The target is a DUF2794 domain-containing protein from Maricaulis.

Target sequence: MQSLSPFAKRKPDPVMWNRRELDAILRVYGRFVAQGEWKDYAIDGLRTEAVFSIFRRASEVPMFTVVKTPADTNRQGQYKVIAMSGQILKRGNDLTQVMKVFEKKKFQVID

Starting nanobody, numbered sequentially along the chain: EVQLVESGGGVVQPGGSLRLSCVASRILSRSSLMAWYRQTPGNQRDWLATITYDGKTAYADSVKGRFTVSRDNAKNTVYLQMNSLRPEDTALYYCRDLFREYWGQGTLVTVSS

Modelled complex:
Amino acid sequence: MQSLSPFAKRKPDPVMWNRRELDAILRVYGRFVAQGEWKDYAIDGLRTEAVFSIFRRASEVPMFTVVKTPADTNRQGQYKVIAMSGQILKRGNDLTQVMKVFEKKKFQVID
Amino acid sequence: EVQLVESGGGVVQPGGSLRLSCVASRILSRSSLMAWYRQTPGNQRDWLATITYDGKTAYADSVKGRFTVSRDNAKNTVYLQMNSLRPEDTALYYCRDLFREYWGQGTLVTVSS
């Protein structure tokens, strides 16, 4: 087999977080890390979505996942926060507003 | 573009076991989170278990110790091993990619004496 086939397709570029999006997520993440609530995170670019996973412990499933799905921009919004059960906690097209779901008292450290 | 098909349901006596399968019709995106749910008529779907691409797991309290989720990434398949089945486990069982909002038809499990 000596020639490259025109059927050899380049892989599509993954969906990625941009710097403004990551800054918005990490501002919130950093507060919870400082409080000892969240220990680790992972960033993944997939075919149809970008994912920011939030872990209480690295050995567990993510406690929360922030997902960007650009195809949903004209529906219910491209950003969402998902619990480990799959429950959508908040969604919209403004990532800063979506991340405010973590400002509710149930996500704060108890005095 | 991607379809998930649940199978392996059936009729079993209390105390019995079943293994459910969830097969992707094409190679999934490397979705990091796959989950199992069940639903009885007139009720919301209940979350049962979640598994990451690298095999970390979490379970609802109601099934912890009796159900085990696993996956075989080479086969694009997620499994739910159900042991010590009880009549209240009777339901339609679904698998799902947590980043998507689509539901399949499910596979029926009936636990009856």

All the structures and binding changes here are computed predictions, and none has been checked by measurement.

With p.Leu33Asp, would the binder hold the target more firmly? No, its predicted grip is about the same, so the starting design remains the incumbent, the best design so far. The binder's Leu33, in CDR1, rests against target Pro62, whereas aspartate finds no lasting partner. Elsewhere, binder Tyr53 gains a hydrogen bond to target Asp44 and binder Lys56 meets target Val61, which may offset the loss.

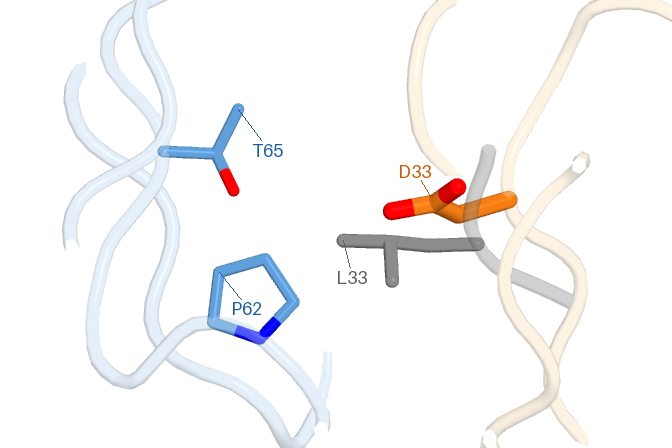
The p.Leu33Asp substitution, with the old side chain in gray, the new one in orange, and target Pro62 and Thr65 in blue. The close-ups each come from a single predicted structure, whose polar contacts are dashed; a bond that most other predictions lack is treated as absent in the text.

How does p.Arg96Gln alter the interaction? It is predicted to weaken it. Arg96, in the binder's CDR3, only grazes target Gly86, and glutamine makes no consistent contact. Binder Lys56 also loses its hydrogen bond to the backbone of target Ala58 and its contact with target Ser59, suggesting that the arginine matters indirectly.

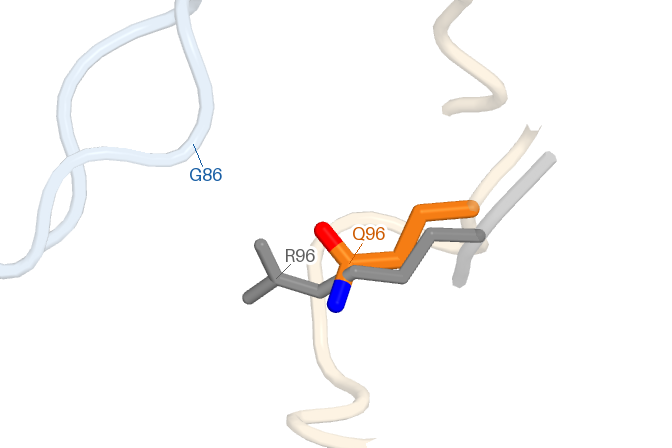
The p.Arg96Gln substitution beside target Gly86.

Is the p.Leu98Ser candidate a worse binder than the incumbent? Yes, it is modelled as worse. Both side chains at this CDR3 position lie against target Gly86, but serine offers much less nonpolar surface. Target Lys80 loses its backbone hydrogen bond with binder Phe99 and its salt bridge with binder Glu101. New contacts with target Val51 and Ile82 apparently do not compensate.

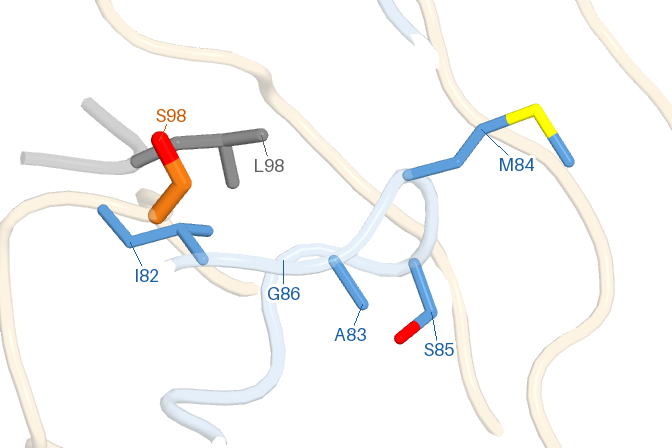
The p.Leu98Ser substitution with the target stretch from Ile82 to Gly86.

Is p.Ser29Tyr harmful or helpful? Harmful, according to the prediction. Ser29 in the binder's CDR1 just brushes target Leu46, while tyrosine lies against both Leu46 and Arg47. However, the backbone hydrogen bond between binder Phe99 and target Lys80 disappears, so accommodating the ring may shift the binder at a cost elsewhere.

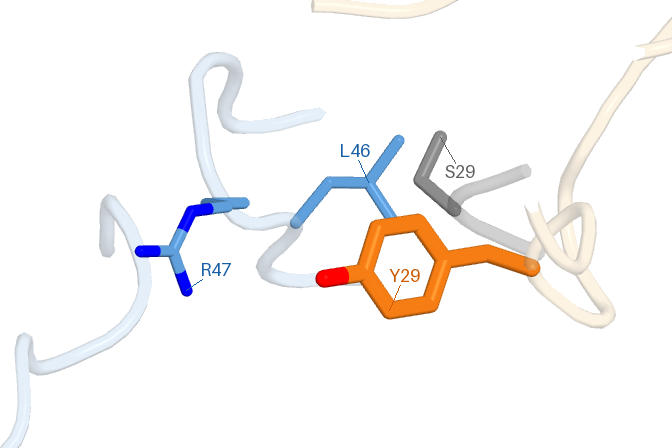
The p.Ser29Tyr substitution near target Leu46 and Arg47, with the old binder overlaid on the new pose.

Does p.Ala58Phe reduce the binder's affinity? Yes, predicted affinity falls sharply. The binder's Ala58, in CDR2, sits against target Val61. The phenylalanine candidate cannot be placed reliably on the target, so its contacts are unknown, but a space that suits a methyl group may well be too tight for a ring.

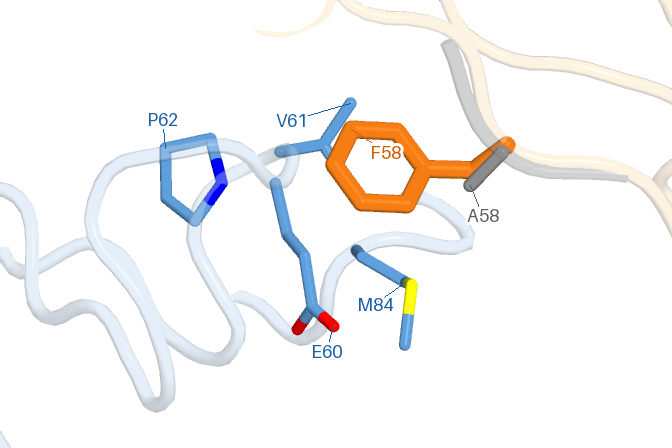
The p.Ala58Phe candidate overlaid on the earlier pose, with target Glu60, Val61, Pro62 and Met84.

Would p.Glu101Met give the binder a firmer hold? No, the computed hold is far weaker. Glu101 in the binder's CDR3 forms salt bridges with target Lys80 and Arg91 and leans on Ile88, though it also lies near the target's negatively charged Asp72. Methionine yields no trustworthy binding arrangement, plausibly because a neutral side chain cannot pair with the two positive charges.

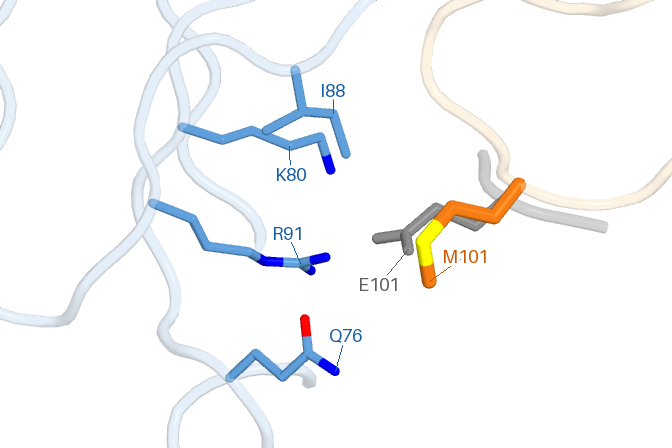
The p.Glu101Met substitution among target Gln76, Lys80, Ile88 and Arg91.

What does p.Thr52Val do to the interaction? It greatly diminishes it in the prediction. Threonine and valine both touch target Val61 from this CDR2 position, and the only contact lost is the hydrogen bond from binder Lys56 to the backbone of target Ala58. Trading a hydroxyl for a methyl looks mild, and the contacts do not explain so large a drop.

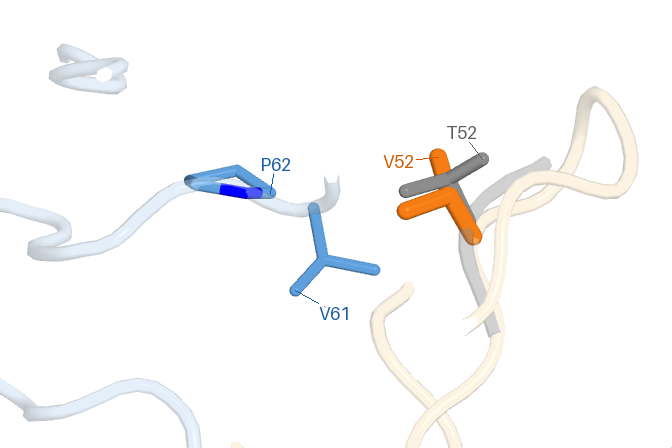
The p.Thr52Val substitution beside target Val61 and Pro62.

Does the p.Leu98Phe candidate bind less well than the incumbent? Yes, it is expected to bind far less well. Where the binder's leucine meets only target Gly86, phenylalanine also reaches Ile82, Met84 and Ser85, and binder Phe99 picks up target Ile82. The added contacts do not explain the decline. Since serine also fares badly, leucine's size and shape may be what fits.

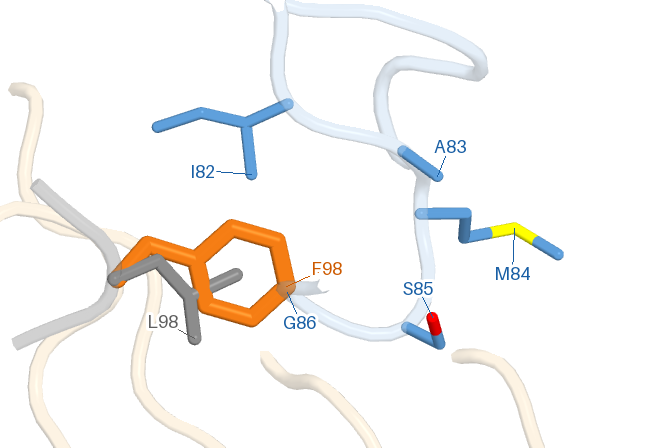
The p.Leu98Phe substitution along target residues Ile82 to Gly86.

Does p.Glu101Leu help or harm? It is predicted to harm binding severely. Leucine could in principle suit target Ile88, but it cannot replace the binder glutamate's salt bridges to target Lys80 and Arg91, and no dependable model of the complex emerges. As with methionine, nonpolar surface seems a poor exchange for charge.

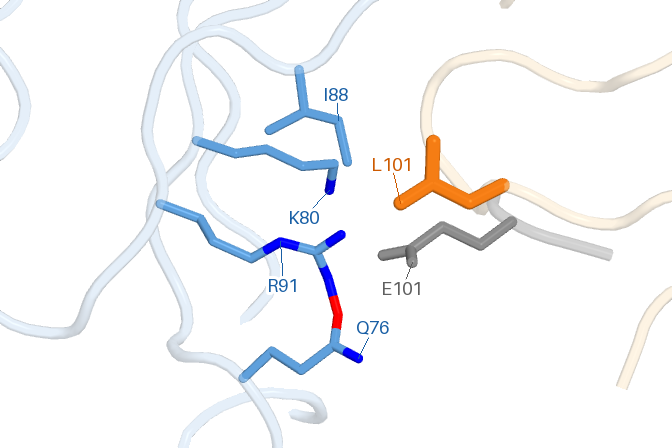
The p.Glu101Leu substitution with target Gln76, Lys80, Ile88 and Arg91.

Does p.Phe99Met lower affinity for the target? Yes, computed affinity is much lower. Phe99 in the binder's CDR3 lies across target Glu49, Val51, Thr65 and Val67. Methionine keeps the backbone hydrogen bond to target Lys80 but touches only Val51 in that patch, and binder Lys56 loses its bond to target Ala58. The slender, flexible side chain probably covers this surface poorly.

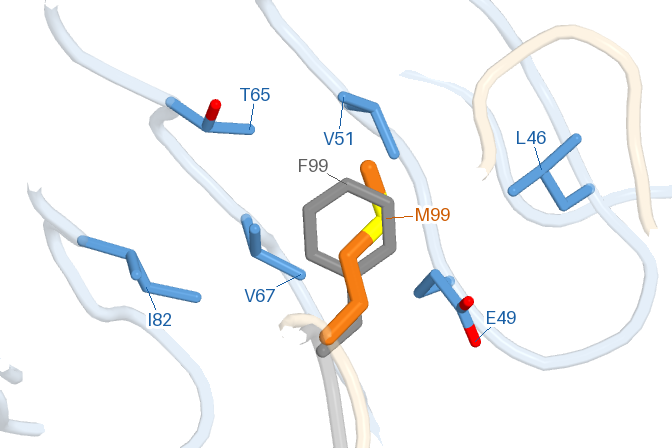
The p.Phe99Met substitution facing target Leu46, Glu49, Val51, Thr65, Val67 and Ile82.

Would a binder carrying p.Ala58Trp hold on more tightly? No, far less tightly, the prediction says. The small CDR2 alanine that touches target Val61 gives way to the largest side chain of all, and the binder's placement becomes uncertain. Together with the phenylalanine result, this suggests there is little room to spare.

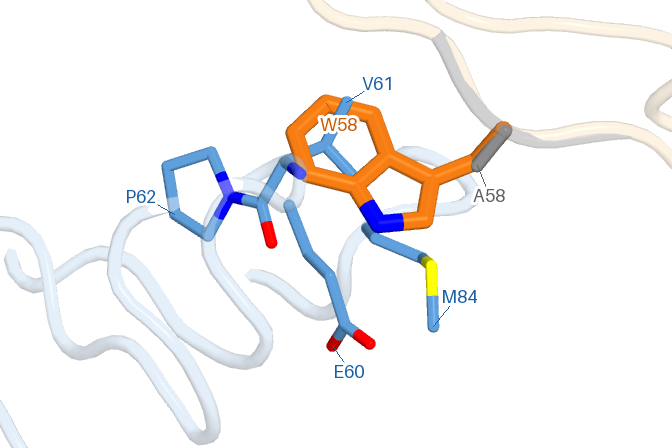
The p.Ala58Trp candidate superimposed on the earlier pose, with target Glu60, Val61, Pro62 and Met84.

How does the interaction respond to p.Arg96Leu? It is modelled as much weaker, with no reliable placement for the binder. The arginine's glancing contact with target Gly86 cannot account for that. Because glutamine and leucine both do worse, its charge or length may help organize the binder's own CDR3.

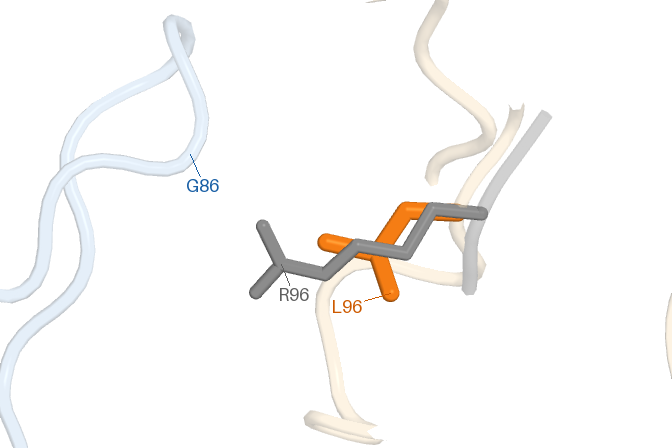
The p.Arg96Leu substitution next to target Gly86.

Is the p.Leu33Tyr candidate worse at binding than the incumbent? Yes, it is predicted to be far worse. The binder's leucine rests on target Pro62, but the tyrosine complex is too uncertain to assign contacts. Aspartate is tolerated here, so the bulk of the ring is a likelier problem than the loss of leucine.

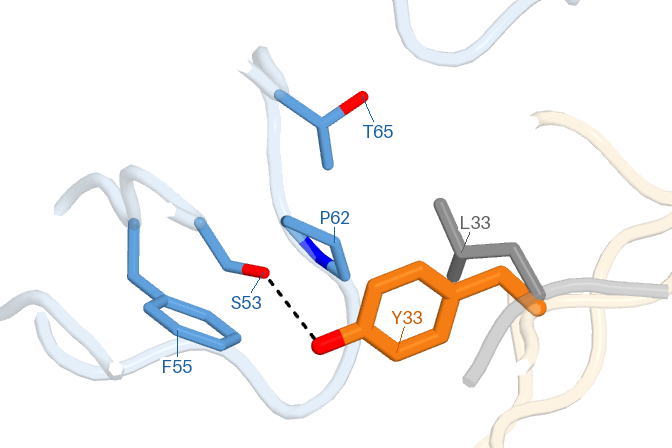
The p.Leu33Tyr substitution near target Ser53, Phe55, Pro62 and Thr65.

Is p.Lys56Ile a help or a hindrance? A major hindrance to predicted binding. Lys56 in the binder's CDR2 hydrogen bonds to the backbone of target Ala58 and runs alongside Ser59 and Glu60. Isoleucine touches target Glu60 and Val61, but its side chain cannot donate a hydrogen bond. A long, positive residue probably suits this acidic loop better.

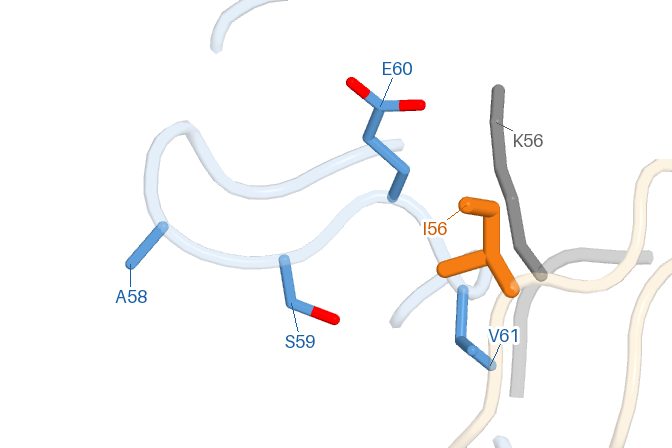
The p.Lys56Ile substitution beside target Ala58, Ser59, Glu60 and Val61.

Does p.Glu101Gln cost the binder affinity? Yes, the predicted cost is large. Glutamine keeps roughly glutamate's shape and turns the like-charge encounter with target Asp72 into a hydrogen bond. Yet the salt bridges to target Lys80 and Arg91 and the contact with Ile88 vanish, as does binder Lys56's bond to target Ala58. All three neutral replacements point to the negative charge as the important feature.

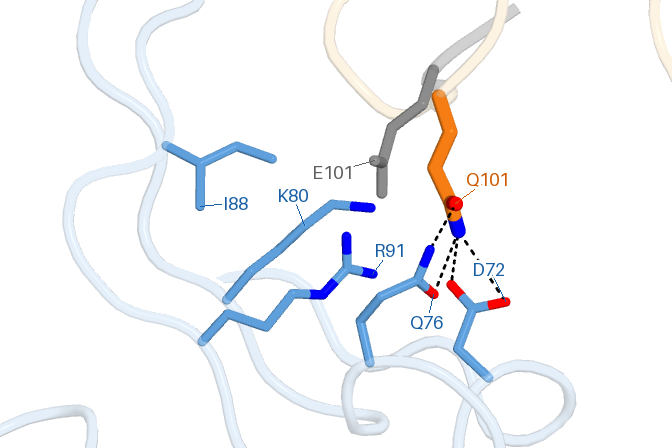
The p.Glu101Gln substitution among target Asp72, Gln76, Lys80, Ile88 and Arg91.

Would p.Ser31Ala tighten the binder's hold? Yes, the predicted hold is firmer, and this candidate becomes the incumbent. Ser31 in the binder's CDR1 scarcely reaches target Leu46, whereas alanine settles against both Asp44 and Leu46. Removing the hydroxyl may let the loop sit closer without the expense of burying a polar group.

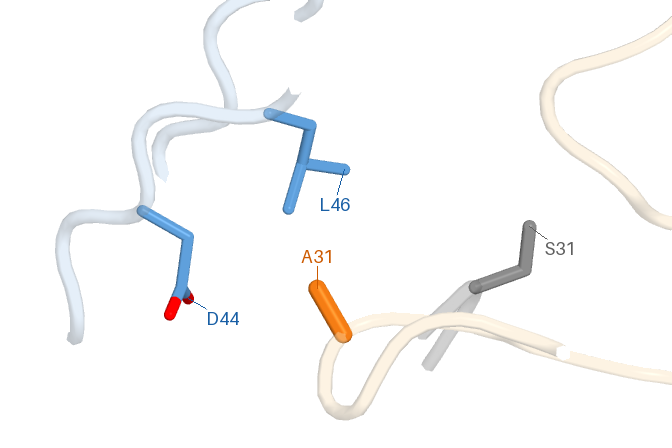
The p.Ser31Ala substitution near target Asp44 and Leu46, with the old binder overlaid on the new pose.

How does adding p.Phe99Ile change the interaction? It is predicted to enhance it, and the new incumbent carries both substitutions. In the Ala31 design, binder Phe99 touches target Leu46, Val51, Thr65 and Val67. Isoleucine gives up the first two, keeps Thr65 and Val67, and adds target Glu49 and a backbone hydrogen bond to Lys80. Binder Arg100 trades a hydrogen bond with target Thr48 for contact with Glu49, and binder Glu101 now rests against target Lys80. The compact, branched side chain may seat CDR3 better while covering the surface that methionine misses.

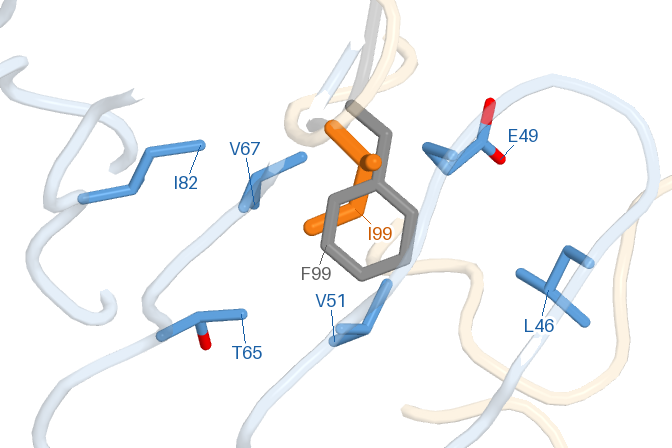
The p.Phe99Ile substitution facing target Leu46, Glu49, Val51, Thr65, Val67 and Ile82.

Is the p.Ala31Trp candidate a poorer binder than this incumbent? Yes, it is computed to be poorer, so alanine stays. In the incumbent, binder Ala31 lies against target Asp44 and Val51. Tryptophan touches Asp44 and hydrogen bonds to it, but loses Val51. The close approach of a small residue seems worth more than the added bond.

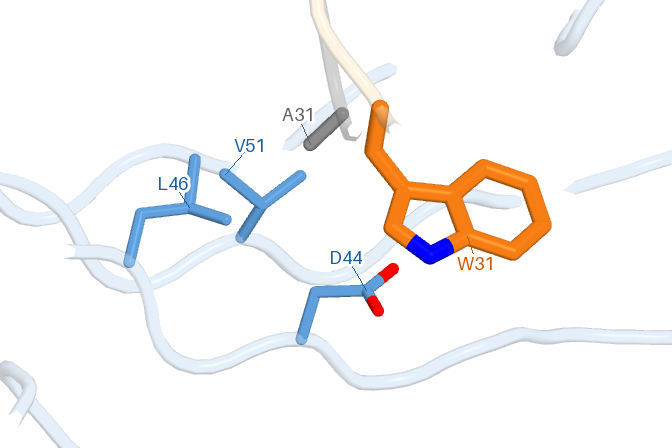
The p.Ala31Trp substitution with target Asp44, Leu46 and Val51.

Is p.Thr50Trp helpful or harmful? Very harmful, going by the prediction. Thr50 in the binder's CDR2 hydrogen bonds to the backbone of target Met84, while the tryptophan candidate has no convincing position on the target. The missing hydroxyl, the added bulk or both could be responsible.

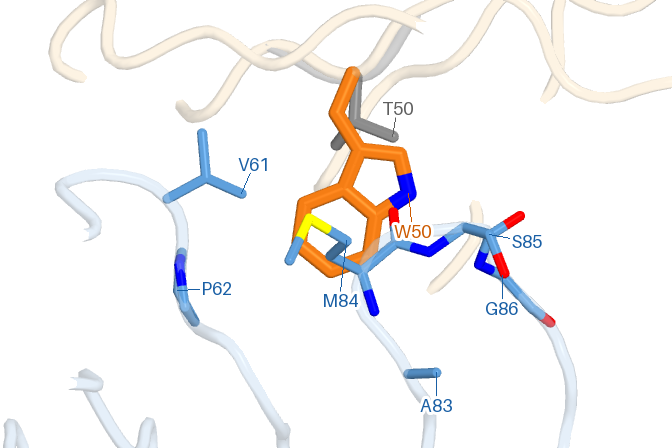
The p.Thr50Trp candidate overlaid on the earlier pose, with target Val61, Pro62 and Ala83 to Gly86.

The best design overall combines p.Ser31Ala and p.Phe99Ile. It is predicted to bind far better than the starting nanobody, and its interface is modelled with confidence.

Final sequence: EVQLVESGGGVVQPGGSLRLSCVASRILSRASLMAWYRQTPGNQRDWLATITYDGKTAYADSVKGRFTVSRDNAKNTVYLQMNSLRPEDTALYYCRDLIREYWGQGTLVTVSS

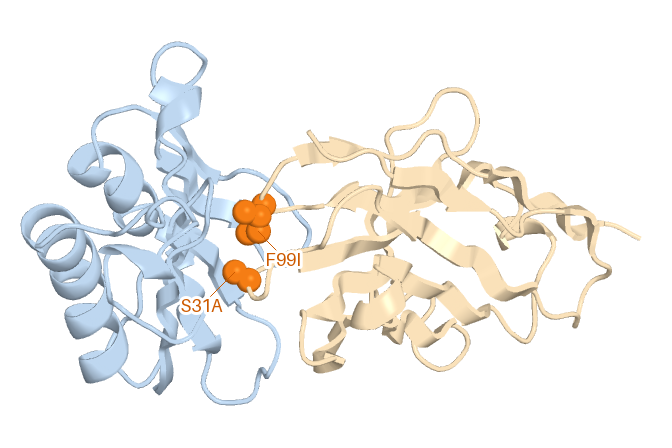
The final complex, with the target in pale blue, the binder in pale orange, and the side chains from p.Ser31Ala and p.Phe99Ile as orange spheres.

So what does this target want from a binder? In CDR3, the predictions favor a negative charge at position 101 to pair with target Lys80 and Arg91, and a branched hydrophobic residue at 99 to cover Thr65 and Val67 on the target's strands. They also favor keeping binder Leu98 against target Gly86, and binder Arg96 despite its scant contact. In CDR1, a small nonpolar residue is preferred at 31, near target Asp44 and Val51. Binder Arg30 and Arg100 add salt bridges to target Asp44 and Glu49 respectively, and framework Tyr37 and Trp47 meet target Ser85, though no substitution tests these four.

Along the target's loops, the predictions favor CDR2 as it began, with threonines at 50 and 52, lysine at 56 and alanine at 58. The changes to avoid are neutralizing binder positions 56, 96 or 101, putting valine at 52, serine at 98 or methionine at 99, and introducing aromatic rings at 29, 31, 33, 50, 58 or 98. On this surface, a close fit and well-placed charges appear to count for more than extra bulk.